Fitting a nanobody to a mussel lectin

A tryptophan on a helix is the most distinctive residue of this site on the nattectin-like galactose-specific lectin of Mytilus trossulus. Nothing here is measured: structures and outcomes alike are computed predictions.

Target: MVHFTDIVNSRKCLENCKEFNYKGHKVKAQADTDECPDAYHKYSNVSCFRFFDTLVNHGTAVVFCLEQNATLIKIDSNDKQEHVNQYLVWLPAEIVHIQGYKEVEHFEDSWFYDDGNEMEFSNWNQRQPDNDPENGHIVMNVLEGGGHWSNVNPDYVANFLCEIYI

Starting nanobody: QVQLQESGGGLVQAGGSLRLSCAASGNGLSKYLRGWYRQAPGKEREFVAGISSGGTIYADSVKGRFTISRDNAKNTVYLQMNSLKPEDTAVYYCAAVRLRNRPFYWGQGTQVTVSS

The predicted pose of the binder on its target:
Amino acid sequence: MVHFTDIVNSRKCLENCKEFNYKGHKVKAQADTDECPDAYHKYSNVSCFRFFDTLVNHGTAVVFCLEQNATLIKIDSNDKQEHVNQYLVWLPAEIVHIQGYKEVEHFEDSWFYDDGNEMEFSNWNQRQPDNDPENGHIVMNVLEGGGHWSNVNPDYVANFLCEIYI
Amino acid sequence: QVQLQESGGGLVQAGGSLRLSCAASGNGLSKYLRGWYRQAPGKEREFVAGISSGGTIYADSVKGRFTISRDNAKNTVYLQMNSLKPEDTAVYYCAAVRLRNRPFYWGQGTQVTVSS
Repeated sequence: MVHFTDIVNSRKCLENCKEFNYKGHKVKAQADTDECPDAYHKYSNVSCFRFFDTLVNHGTAVVFCLEQNATLIKIDSNDKQEHVNQYLVWLPAEIVHIQGYKEVEHFEDSWFYDDGNEMEFSNWNQRQPDNDPENGHIVMNVLEGGGHWSNVNPDYVANFLCEIYI
Repeated sequence: QVQLQESGGGLVQAGGSLRLSCAASGNGLSKYLRGWYRQAPGKEREFVAGISSGGTIYADSVKGRFTISRDNAKNTVYLQMNSLKPEDTAVYYCAAVRLRNRPFYWGQGTQVTVSS
């Protein structure tokens, strides 16, 4: 099982790096650029993202994105959700990890992006999120067409999207 | 219903170029995402390129060499294939889809053969 500390101490960005916080820890990713790296899809003039056809748990997906000098995708608007839905229609994705976590010590139903900011946008499926405190991560269901979200436990295995801001 | 017809396939030497066309007819065409898949002998059908109002997407193996575009007035989507390689040899199918959980509409396919 990959621990959070192992995630943040993984391979670091070596050049043109930017620091950000991930769950209270400083991590490095590629600095903002004017262009998308190879194989990344451009989203407006805001960011680049890429699908990875690898089935892993949430923590492993986060580490993988950091090793690509990226972060797990942040879906913070309806426009971005729709853009991601159209992108994934072509790809062999069924369920994908996205940013979003719930702290175990919080009694409120609040979700946070990896930078620690509270989420205001959501696209939950019917009856989601559930109340299970173990289900503190978010996946997006590509198969139903609307890209609706469910909460899942840390061991849940899915594909994922990595993102780099520009 | 949506009907799709490919054209423009053929035999070409490595390093050459071809342009495929996919004409569409039917109701509500503007609601469909359009794309290209290909199937090489003995392999499963694989994604090549897609186009929507939000932009274009390419498989890694063709990015930088292939360009997808559309002409809305003609309800036609094109695939410009440059710097062709023998491994690009396949039957190319155009596709239309509205949602991932709905059936894709397919053309009949057009053969592209790249000789070394």

Numbering runs sequentially along each chain, not by an antibody scheme, and all substitutions are in the binder. Initially, binder L33 (CDR1), Y37 and F47 (framework), I57 (CDR2), and V97 and F104 (CDR3) surround target W90. Binder S52 hydrogen-bonds to target Q86 on the same helix. Each step modifies the baseline, the best design so far.

Step 1. What happens with G55→Q in CDR2 and L99→V and N101→T in CDR3?

Result: The design ranks worse and is dropped. In the baseline, G55 has no stable contact, L99 grazes target V89 and G145, and N101 hydrogen-bonds to the backbone of target E144. The variant cannot be placed reliably, so contacts do not identify the cause.

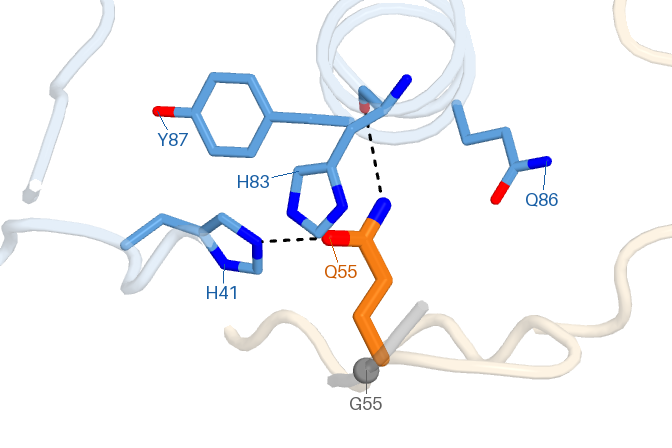
G55→Q, with the old residue gray, the new orange, and target H41, H83, Q86 and Y87 blue. Only one of the repeated predictions is pictured each time, with dashes for its possible hydrogen bonds; only those that persist from model to model count as bonds in the text.

Step 2. What does reversing a CDR3 charge with R100→D do?

Result: It ranks better and becomes the baseline. Arginine lies against target V89 and L143 and hydrogen-bonds to the target backbone at L91 and A93, whereas aspartate makes no lasting contact. Binder L99 gains target N85, binder I57 trades target W90 for H41, and binder L33 loses target V89. Removing the long side chain may let the binder settle differently, but the contacts alone do not explain the gain.

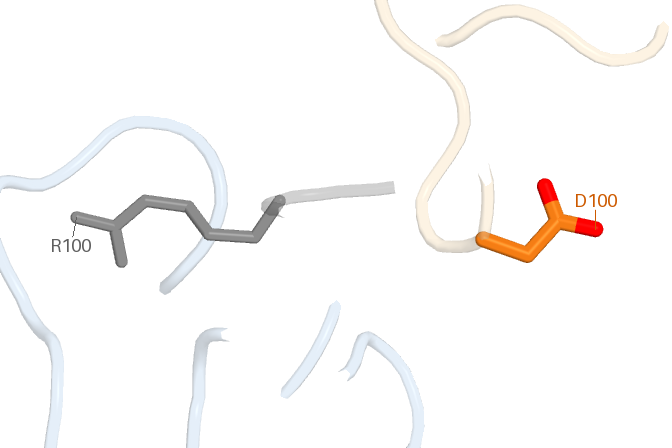
R100→D, with the old binder overlaid on the new pose and no target residue near enough to draw.

Step 3. How do G55→A, T56→I and I57→V fare in CDR2?

Result: Together they rank better and are kept. The A55 backbone gains a hydrogen bond to target Q86, and V57 rests on target Y87 and W90 instead of H41 and Y87. Position 56 still only brushes target H41. New hydrogen bonds also join the binder G54 backbone to target H83, and binder R102 to the target V142 backbone. CDR2 may fit the helix more closely, though no single substitution can be credited.

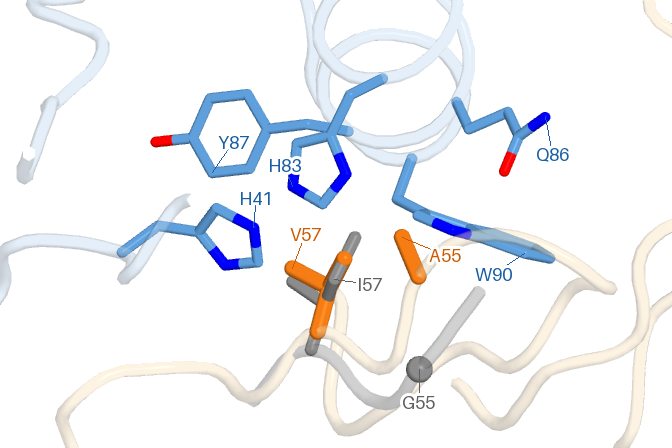
I57→V and G55→A with target H41, H83, Q86, Y87 and W90.

Step 4. What follows from L33→K, G54→N, I56→S and R102→F, spanning all three CDRs?

Result: The variant ranks far worse and is discarded. Beforehand, L33 contacts target Q86 and W90, the G54 backbone bonds to target H83 and Q86, I56 skims target H41, and R102 meets target V89 and V142. No dependable pose emerges afterward. Burying lysine's charge beside the tryptophan is one plausible cost.

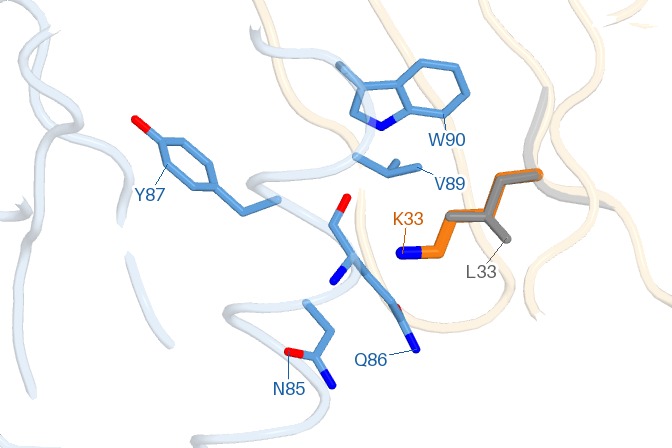
L33→K overlaid on the earlier pose, near target Q86, V89 and W90.

Step 5. What about G54→R alone?

Result: This ranks far worse, so the baseline stands. Glycine's backbone bonds to target H83 and Q86, while the arginine variant has no reliable placement. A long, charged side chain may be hard to accommodate so close to the helix, even with acidic target E82 nearby.

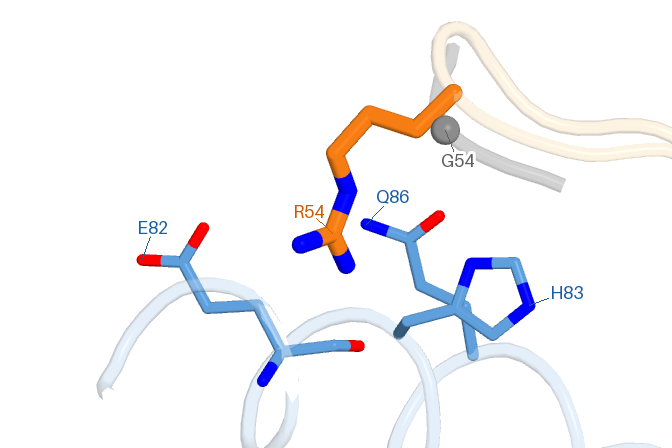
G54→R overlaid on the earlier pose, beside target E82, H83 and Q86.

Step 6. How does the design respond to S52→R, G54→K and R102→N?

Result: It ranks far worse, and nothing is kept. The original residues all make hydrogen bonds: S52 to target Q86, G54 to target H83 and Q86, and R102 to target V142. The new pose is uncertain, but two long, positive side chains could crowd CDR2 away from the helix.

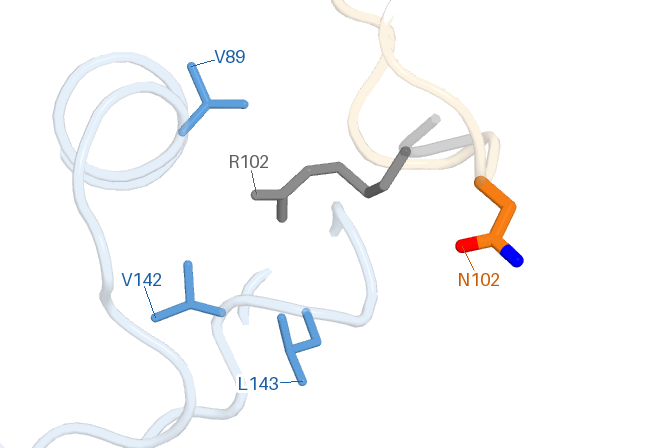
R102→N overlaid on the earlier pose, with target V89, V142 and L143.

Step 7. What comes of S52→G, G54→V, L99→V and R102→K?

Result: Ranking far better, this becomes the baseline. V54 retains glycine's backbone bonds and adds packing against target E82, H83 and Q86. G52 gives up serine's bond to target Q86, but binder S53 now bonds to that glutamine through both backbone and side chain, and binder A55 gains target H83. V99 contacts target N85 and Q86 rather than N85 and V89. K102 loses arginine's contacts and merely grazes target L143. A snugger fit around target Q86 probably outweighs the losses, although the four substitutions are not separated.

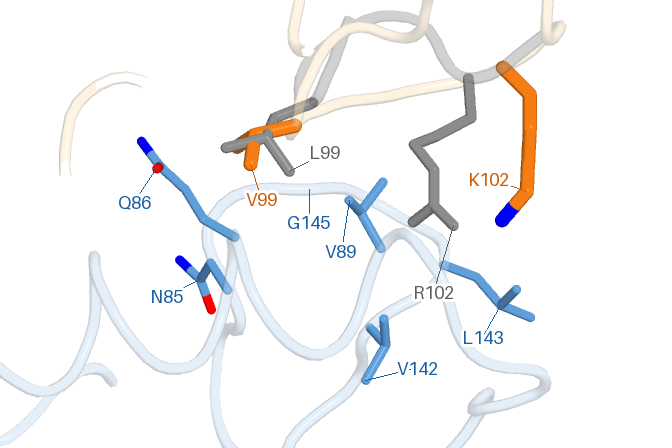
L99→V and R102→K with target N85, Q86, V89, V142 and L143.

Step 8. Where do L33→K, V54→Y, N101→I and K102→V lead?

Result: The combination ranks far worse and is set aside. N101 and K102 hardly reach target L143, whereas L33 and V54 sit directly on the helix. Charge at 33 or a bulky ring at 54 therefore seems the likelier cause, but there is no trustworthy new pose to check.

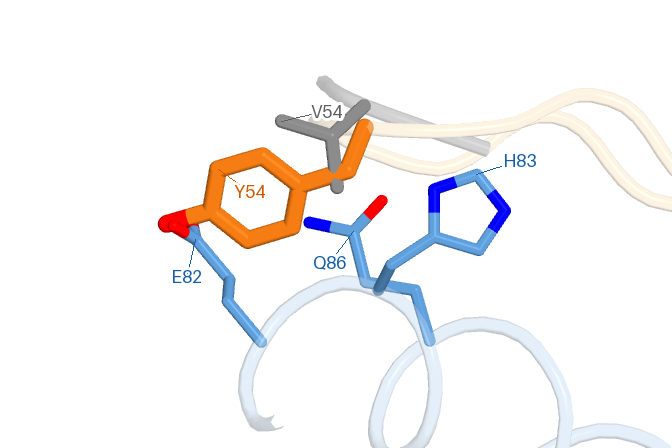
V54→Y overlaid on the earlier pose, beside target E82, H83 and Q86.

Step 9. What is the effect of L29→V in CDR1?

Result: The ranking is about the same, and L29 stays. Neither side chain makes a persistent target contact, which probably explains the indifference.

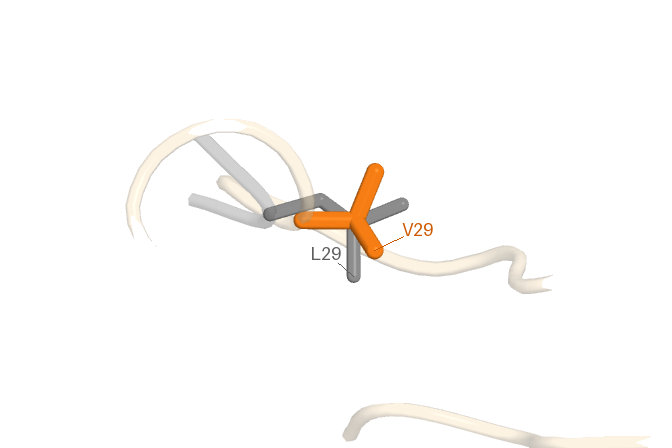
L29→V, with no target residue near enough to draw.

Step 10. How does V57→N compare?

Result: It ranks worse, so valine remains. Both residues touch target Y87 and W90, but a polar amide probably suits these aromatic rings less well than a hydrocarbon does. The hydrogen bond from binder Y37 to the target W90 backbone also disappears.

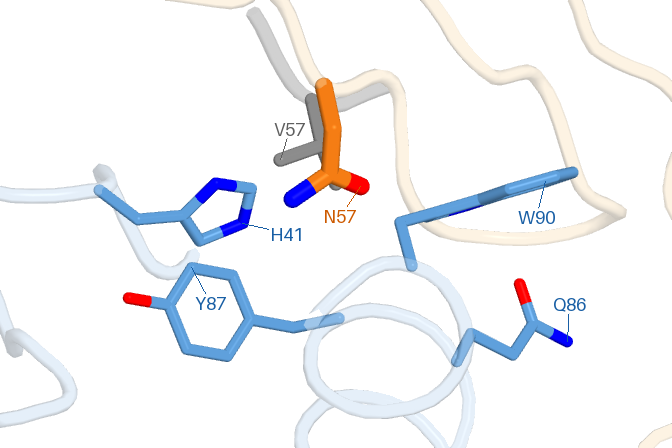
V57→N with target H41, Q86, Y87 and W90.

Step 11. What do S53→A, I56→L and D100→W produce?

Result: The design ranks far worse and is not kept. A53 retains the backbone bond to target Q86 but lacks the hydroxyl for the second bond. Position 56 still skims target H41, while position 100 goes from brushing target E144 and G145 to resting on G146. The missing hydroxyl may be costly, though the bulky tryptophan could also contribute.

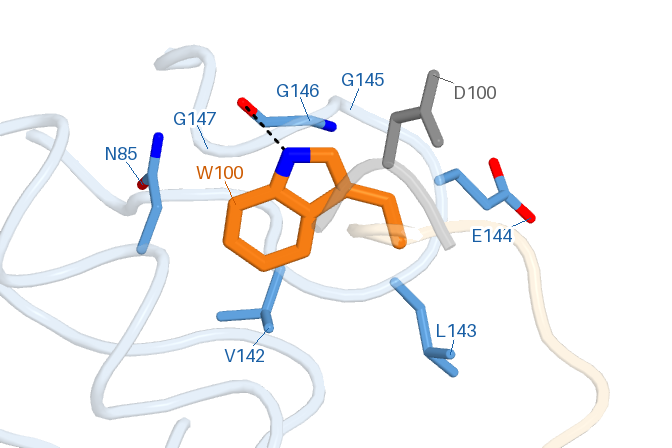
D100→W with target N85 and the stretch from V142 to G147.

Step 12. What happens with A55→P?

Result: Proline ranks worse, and alanine stays. It touches target H83 and Q86 but loses alanine's backbone bond to Q86, consistent with proline having no amide hydrogen to donate. Neighbouring binder V54 also loses its packing with target E82 and its bond to H83, suggesting that the ring disturbs the loop.

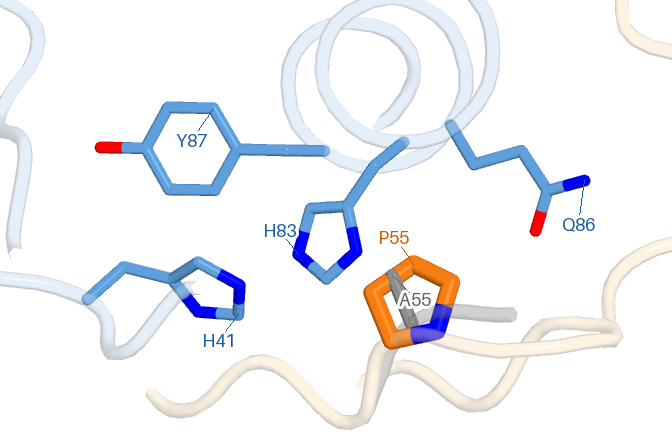
A55→P with target H41, H83, Q86 and Y87.

Step 13. How do V54→I, A55→P and R98→D fare together?

Result: They rank worse, leaving the baseline unchanged. I54 touches the same residues as valine but lacks the backbone bond to target H83, and P55 again loses the bond to target Q86. In CDR3, D98 loses arginine's faint contact with target V89. Proline alone removes both bonds, so isoleucine is not necessarily harmful.

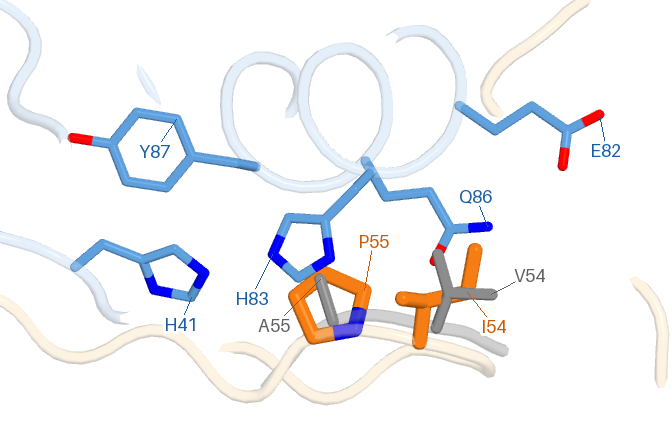
V54→I and A55→P with target E82, H83, Q86 and Y87.

Step 14. What follows from S53→Q, V54→S, A55→R and V57→F?

Result: This CDR2 ranks far worse and is dropped. The replaced residues cover target E82, H83, Q86, Y87 and W90, and the variant has no well-defined placement. Three larger side chains may crowd the helix while serine offers less packing than valine.

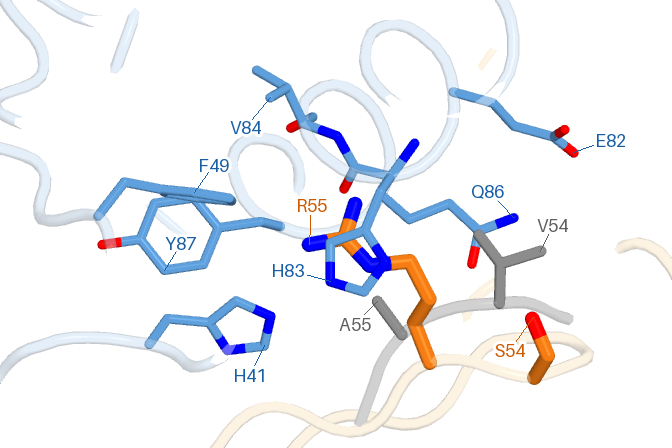
V54→S and A55→R overlaid on the earlier pose, near target H41, E82, H83, Q86 and Y87.

Step 15. What is the effect of L33→F, D100→E and F104→L?

Result: The variant ranks worse, and the baseline holds. F33 keeps leucine's contacts with target Q86 and W90, and position 100 remains peripheral. L104, however, loses phenylalanine's contact with target W90, and binder Y37 loses its bond to that residue's backbone. A less complete enclosure of the tryptophan is a likely explanation.

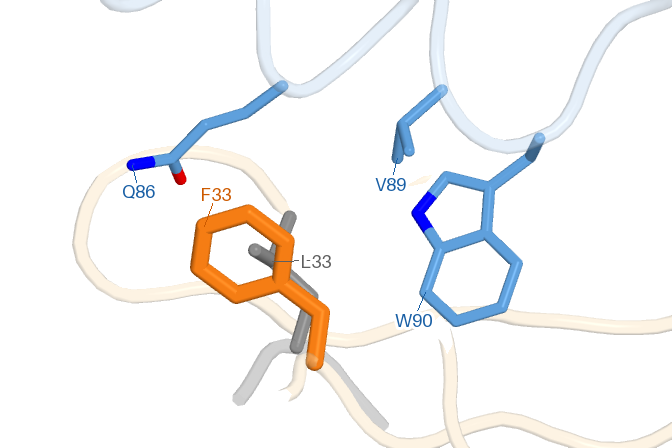
L33→F with target Q86, V89 and W90.

The best design comes from step 7. It ranks far better than the start, has a confidently predicted interface, and carries S52→G, G54→V, G55→A, T56→I, I57→V, L99→V, R100→D and R102→K.

Final nanobody: QVQLQESGGGLVQAGGSLRLSCAASGNGLSKYLRGWYRQAPGKEREFVAGIGSVAIVYADSVKGRFTISRDNAKNTVYLQMNSLKPEDTAVYYCAAVRVDNKPFYWGQGTQVTVSS

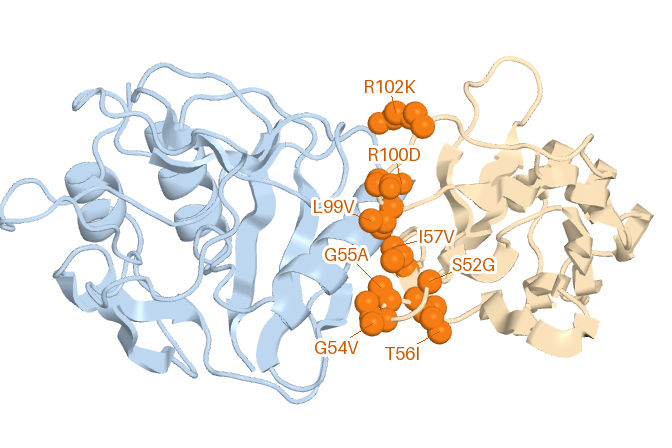
The final complex, with the target pale blue, the binder pale orange and side chains that differ from the start as orange spheres.

The predictions favor a binder that encloses target W90 and hydrogen-bonds around target Q86. Nonpolar and aromatic binder residues L33, Y37, F47, V57, V97 and F104 form the enclosure, with Y37 also bonding to the tryptophan's backbone. At the glutamine, the favored CDR2 has a small hydroxyl at 53, a compact nonpolar side chain at 54 and alanine at 55, all three making backbone bonds, with binder V99 packing alongside. Framework D60 and K63 add bonds to the target backbone at A39 and Y40, though their importance is untested.

The predictions disfavor arginine at binder positions 54 and 100, proline at 55 and asparagine at 57. With less certainty, because these come only in combinations, they also argue against lysine at 33, bulky residues across CDR2, and losing the S53 hydroxyl or the F104 ring.